How does a small helical protein grip a surface that is partly greasy and partly charged? The site on this target, a HigA2-like helix-turn-helix domain-containing protein from Oceanospirillaceae, is mostly helical and mixes tryptophan and aliphatic side chains with serines, lysine and arginines. A binder has to cover the nonpolar parts without stranding the polar groups away from water.

Target sequence: MHFTSEPEDPGHAQYKVFSPMDLTAKAKLSVRWMKAISFAAAIRQQELSVQTMEILSVVTRLGSGTIGELVSNFSNIQVDILIGLIVRISAASTIRLDLTDNSISYSTRWEKYEPKTKVE

Starting design, a 66-residue minibinder: MKSFRERVEEIKRRAKSKEEYIDMLDEYLSEINPYVAYAFREMLRQEGGSEEALAIFIIAAEEYLN

A model of the two together, with the target as the first chain:
Amino acid sequence: MHFTSEPEDPGHAQYKVFSPMDLTAKAKLSVRWMKAISFAAAIRQQELSVQTMEILSVVTRLGSGTIGELVSNFSNIQVDILIGLIVRISAASTIRLDLTDNSISYSTRWEKYEPKTKVE
Amino acid sequence: MKSFRERVEEIKRRAKSKEEYIDMLDEYLSEINPYVAYAFREMLRQEGGSEEALAIFIIAAEEYLN
């Protein structure tokens, strides 16, 4: 007879452990989005307006692609800052990111997003 | 000052439907952290708002906000 006592409180400290929440697709998606927005949070005190406009110009020109393709257009900006700006731009509804299958990475796809009107 | 979890539990108690719970969460998250609110909307768009998905999102958001 081992530890048959299973004192773990079911709803609580365990659910705060990041790894166990990766057990289902739902847990993985939420965790991926938290990772993505952490890049934007890391630069929240930096305006980076010139860099933002440069990224927007490339987004407008390309229409869609991968984060890696976007990053390749900028050799003078640290990659983590670029990813943070891409997420910031996505949060402003200018582009849409796809994290359904993988964490944010160079292979993450983006597309220019235009909010749709109610009816055309 | 109430914690994130306490505020979410109040919203859950006051909401009269899952749809209202989602709306009230969106409003609350938007007030405290616009990026977390953005993540919430994207999770809903990609996976929907089952009770399990909502509960898991709250756990992830709580960890992020700490």

Every structure and outcome here is computed, and none comes from an assay. Each mutant is compared with the parent sequence, meaning the best design up to that point. Residues belong to the binder unless marked as the target's.

What happens with Y38A and E62I together? Y38, in helix 3, lies against target W33, I37, S90 and A91 and hydrogen-bonds to that serine. E62, in helix 4, has no steady contact.

Prediction: Binding is greatly reduced in the model, which finds no reliable pose. Alanine lacks both ring and hydroxyl, a likely cause, although E62I may contribute.

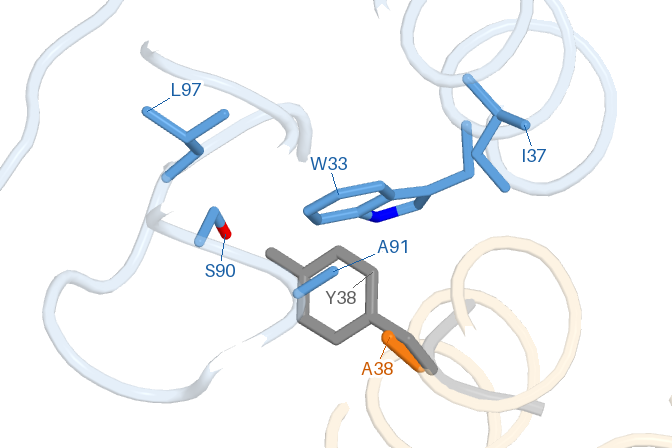
Y38A beside target W33, I37, S90 and A91, with the old side chain gray, the new one orange and target residues blue. Each close-up shows one of several predicted models, with close polar atoms joined by dashes; only those that persist from model to model count as bonds in the text.

Can methionine take the tyrosine's place against target W33 and I37? This mutant combines Y38M with E62L, again at the position without a steady partner.

Prediction: It scores below the parent sequence, and its placement is uncertain. Methionine is hydrophobic but flexible, and cannot reproduce the tyrosine's hydrogen bond. The share due to E62L is unknown.

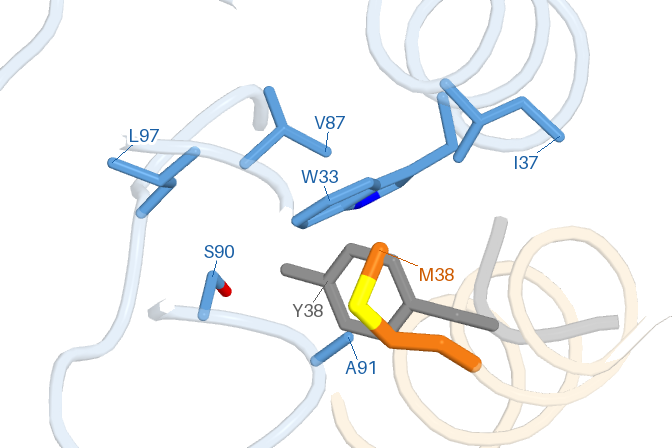
Y38M among target W33, I37, S90 and A91.

How do M43F and Q46E fare, further along helix 3? M43 only grazes target L29 and S30, while Q46 rests on target L29 and hydrogen-bonds to the backbone of target L97.

Prediction: The calculation strongly disfavors the pair and settles on no pose. Glutamate puts a charge beside a leucine and cannot donate a hydrogen bond, which may be costly, but the phenylalanine could also be responsible.

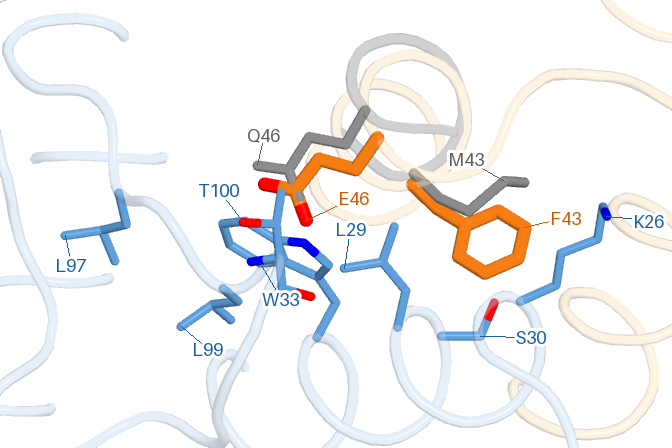
Q46E and M43F, overlaid on the parent's pose, near target L29, S30 and L97.

E42 lies on target W33, and R45 sits against target R96, positive charge beside positive charge. What if E42R and R45N shift the arginine one turn along the helix?

Prediction: The predicted effect is strongly negative, with no dependable complex. One possible repulsion goes, but replacing the acid with arginine may create another near target R96.

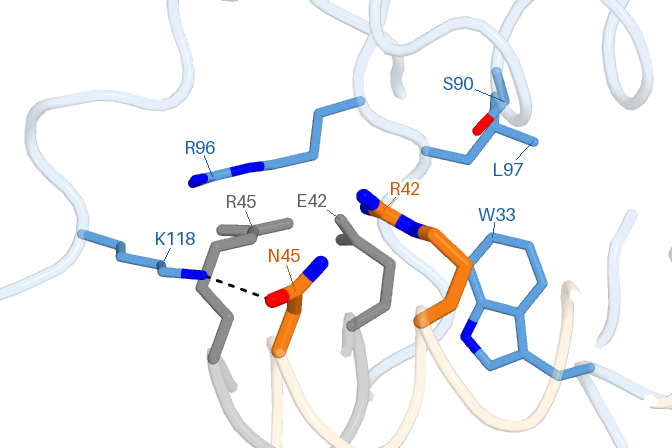
E42R and R45N near target W33 and R96.

What about Y38F with A53F? The first keeps the ring but deletes the hydroxyl that bonds to target S90. The second enlarges a helix 4 alanine touching target K26.

Prediction: This mutant is less likely to bind, by the model, and has no clear docking position. A missing hydrogen bond or crowding at target K26 could each explain it.

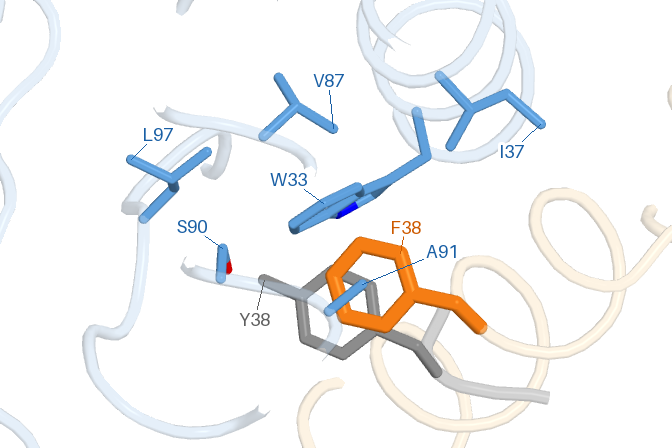
Y38F beside target W33, I37, S90 and A91.

Suppose a ring is added at one position and removed at another, with V36W and Y38Q? V36 just brushes target I37, whereas Y38 spans the patch from target W33 to A91.

Prediction: Predicted binding falls sharply, and the pose is unresolved. Glutamine can hydrogen-bond but offers little nonpolar surface, and the tryptophan may be too bulky for its position.

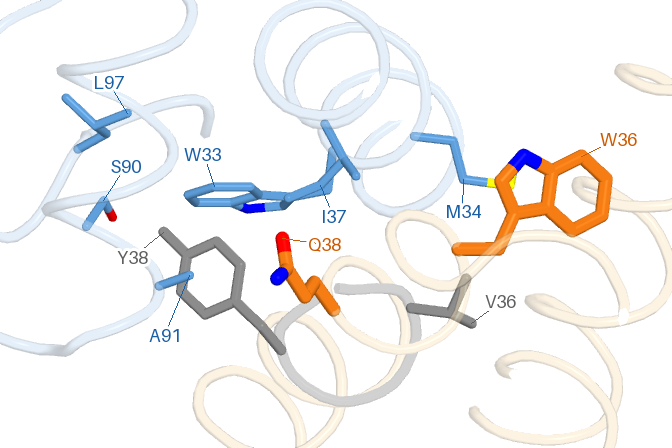
Y38Q and V36W near target W33, I37 and S90.

How would an aromatic neighbor suit target W33? E42Y replaces the glutamate lying on it, and I59L alters a helix 4 residue with no lasting target contact.

Prediction: The mutant scores far below the parent sequence and cannot be placed with confidence. Losing a negative charge near target R96 is a plausible cause, though I59L might disturb the binder's own packing.

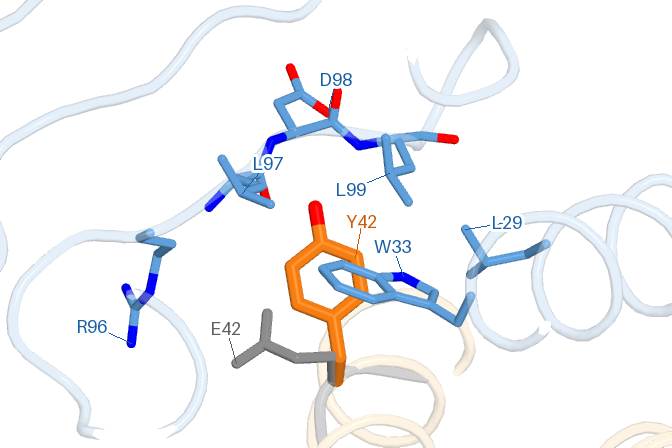
E42Y, overlaid on the parent's pose, near target W33 and R96.

Next, what of Q46S and Y64I? Q46 reaches target L29 and the target L97 backbone, and Y64, late in helix 4, covers target M34, I37 and S38.

Prediction: The calculation disfavors them and leaves the arrangement uncertain. Both new side chains are shorter, so contact may be lost at two separate places.

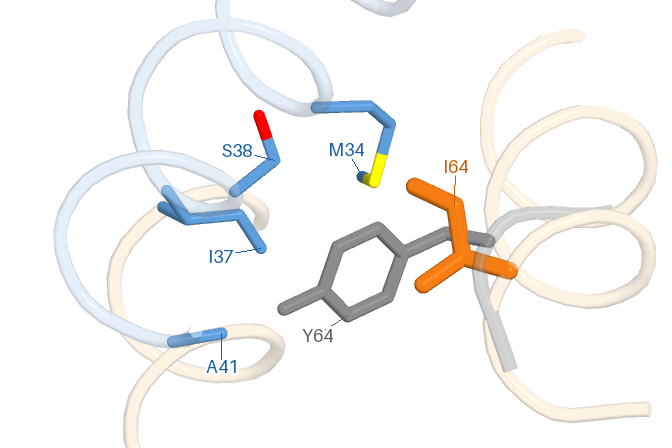
Y64I, overlaid on the parent's pose, beside target M34, I37 and S38.

A60, in helix 4, touches only target S30. What does the single change A60I do?

Prediction: Predicted binding is improved, and this mutant becomes the parent sequence. I60 keeps target S30 and also meets target A27 and V31, so the branched side chain probably fills space that alanine left empty. The hydrogen bond from Q46 to target L97 disappears, suggesting that it is dispensable.

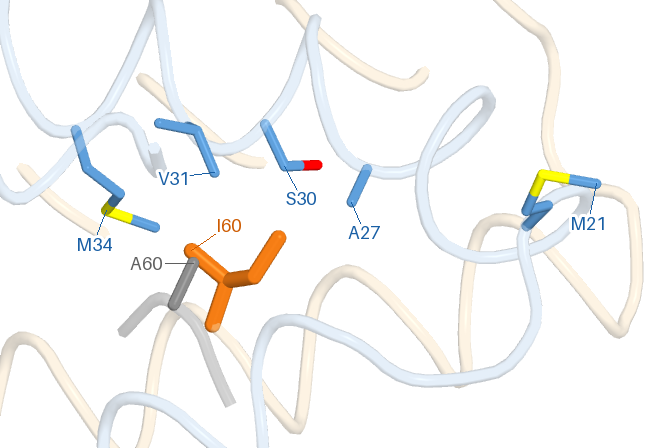
A60I facing target A27, S30 and V31.

With I60 in place, what follows from M43Y and A55E? M43 has only glancing contact with target L29 and S30, and A55 in helix 4 has no steady partner.

Prediction: The predicted effect is large and positive, and both changes are carried forward. Y43 lies against target K26, L29 and S30. Elsewhere, E42 gains a salt bridge to target R96, and E47 packs against target K26. The ring's broader coverage is the likelier explanation, since E55 makes no steady contact, but the two changes are not separated.

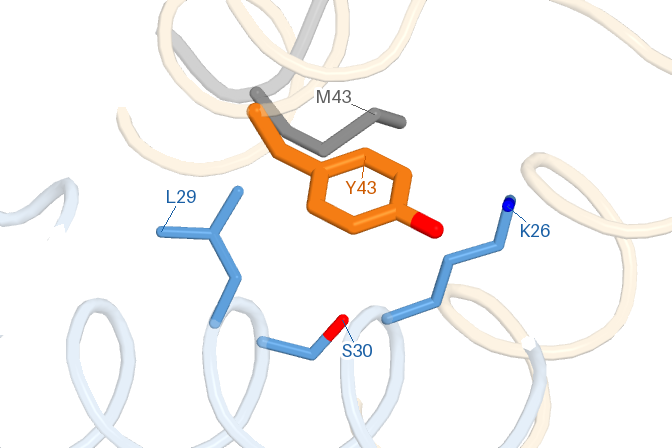
M43Y beside target K26, L29 and S30.

E42 now both rests on target W33 and pairs with target R96. How does E42H perform alone?

Prediction: It is much less likely to bind, by the model, and no convincing pose emerges. Histidine, like the arginine and tyrosine tried here, lacks a negative charge. An acid appears to suit this spot near target R96.

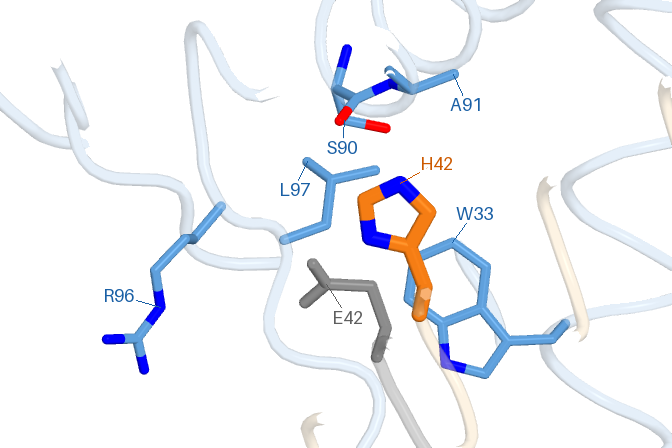
E42H near target W33 and R96.

What comes of Y43I with A61T? Y43 covers target K26, L29 and S30, while A61 in helix 4 skims target M34.

Prediction: The pair scores below the parent sequence. I43 retains target L29 and S30 and touches target W33 but loses target K26, while T61 still only skims target M34. The salt bridges from E42 and E47 go, as does the contact of Y38 with target I37. Isoleucine may lack the reach to hold this region together.

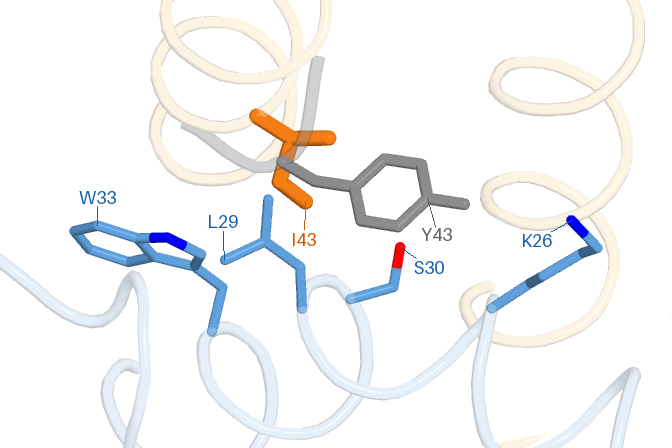
Y43I among target K26, L29, S30 and W33.

How much does one methyl group matter? A39G removes it from a helix 3 residue that sits against target I37.

Prediction: Predicted binding is greatly reduced. G39 loses target I37 and makes only faint contact with target W33. The methyl probably completes a snug fit, and glycine also tends to destabilize helices.

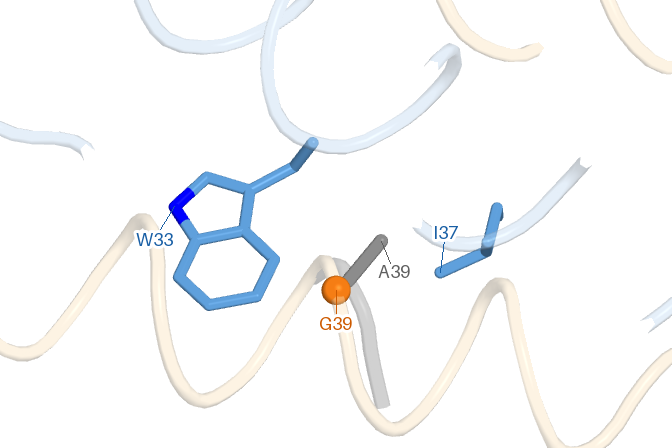
A39G beside target W33 and I37.

What if an acid moves from one part of the interface to another, through Y38E and E47S? Y38 occupies the patch around target W33 and S90. E47, in helix 3, touches target L29 and forms a salt bridge with target K26.

Prediction: The calculation heavily disfavors this mutant, giving no trustworthy pose. A carboxylate is probably ill suited to the largely nonpolar patch, and serine cannot keep the salt bridge.

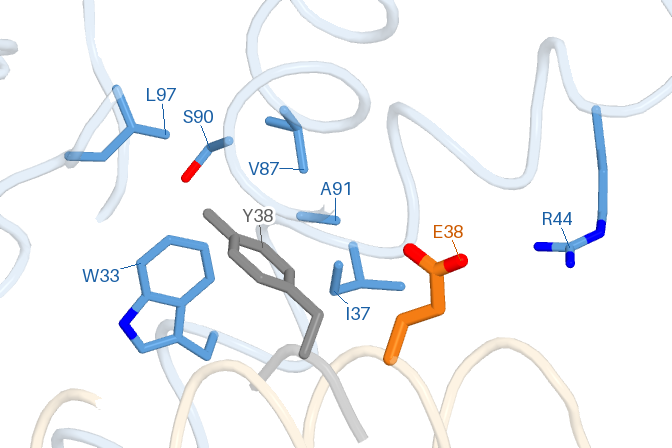
Y38E near target W33, I37, S90 and A91.

Could the tyrosine sit a turn further on? Y38T replaces the ring bonded to target S90, and E42Y replaces the acid touching target W33 and R96.

Prediction: The mutant lands far below the parent sequence, with its position undetermined. Both positions lose their original chemistry, so either could account for the drop.

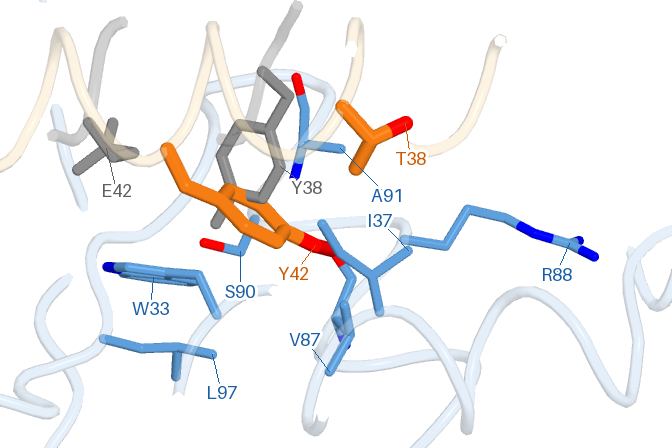
Y38T and E42Y near target W33, I37 and S90.

And Y38T by itself, changing only the residue that meets target W33, I37, S90 and A91?

Prediction: The predicted effect is again strongly negative, with no well-defined complex. This isolates position 38. Threonine has a hydroxyl, but presumably cannot carry it as far as target S90 or cover the surface that the ring does.

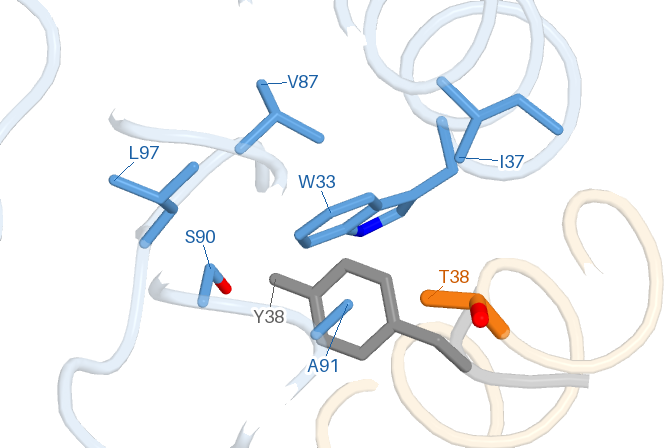
Y38T beside target W33, I37, S90 and A91.

What is the result of E47Q with I60A? E47 pairs with target K26 and touches target L29, and I60 currently lies on target S30 and V31.

Prediction: Modelled binding drops steeply, and no pose is secure. Restoring alanine undoes a change that helped on its own, while glutamine keeps the shape of E47 without its charge. Both may contribute.

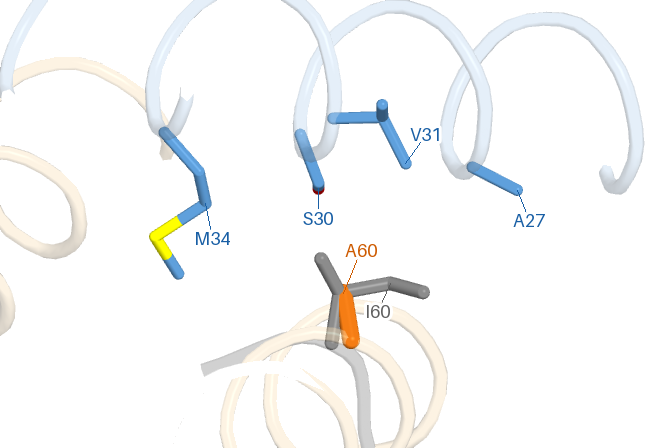
I60A facing target A27, S30 and V31.

How does E42H behave alongside I56V? E42 contacts target W33 and R96, and I56, in helix 4, meets target L23, K26 and A27.

Prediction: This mutant is far less likely to bind, by the model, and its docking is uncertain. E42H alone already causes a large drop, so little can be learned about the valine.

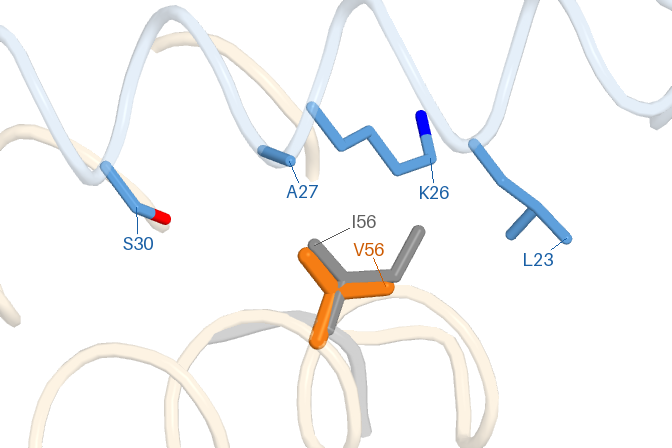
I56V near target L23, K26 and A27.

What about I56V paired with N33D? Again the isoleucine on target L23, K26 and A27 is shortened, while N33 is a loop residue with no steady target contact.

Prediction: The calculation favors the pair, and both changes are kept. D33 forms a salt bridge with target R44, and V56 holds target K26 and A27 but releases target L23. Y35 gains contact with target A41, and Y64 with target S38. The new charge pair is a plausible source of the gain, although neither change is tested alone. The bridge from E42 to target R96 is lost, so that bridge cannot fully explain the preference for glutamate.

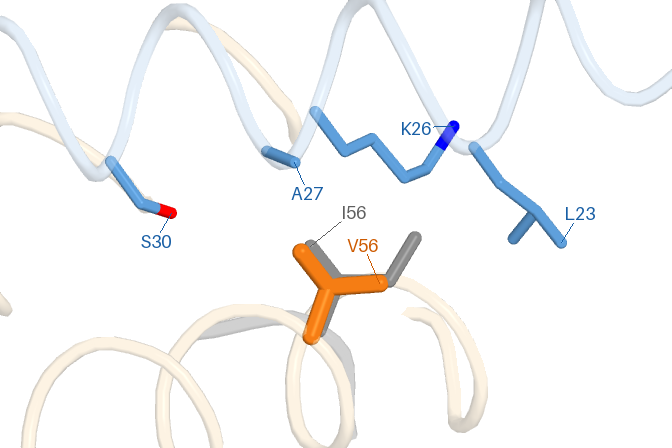
I56V beside target L23, K26, A27 and S30.

This mutant is the best design overall. It carries N33D, M43Y, A55E, I56V and A60I, has a confidently modelled interface and scores far above the starting design.

Final sequence: MKSFRERVEEIKRRAKSKEEYIDMLDEYLSEIDPYVAYAFREYLRQEGGSEEALEVFIIIAEEYLN

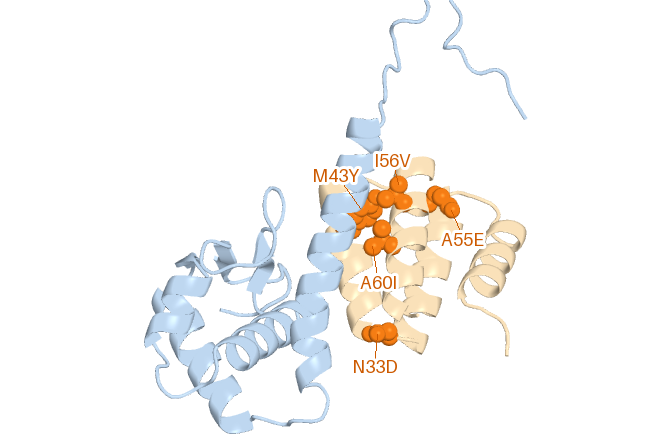
The final complex, with the target pale blue, the binder pale orange and side chains that differ from the start as orange spheres.

What, then, does this target want? The predictions favor two helices presenting close-fitting aromatic and aliphatic side chains. In helix 3, Y38 covers target W33, I37, S90 and A91 and hydrogen-bonds to the serine, A39 supplies a methyl against target I37, and Y43 spans target K26, L29 and S30. In helix 4, a branched hydrophobic residue at 60 is favored against target S30 and V31. Y35, F57 and Y64 complete the modelled cover around target M34, I37 and A41, though none is tested alone.

Around this core, the calculations favor acids near the target's basic residues: D33 by target R44, E47 by target K26, and E42 on target W33 near R96. The evidence for D33 and E47 comes only from paired changes. The predictions argue against replacing Y38 or E42, putting glycine at 39, or shrinking the side chains at 43 and 60.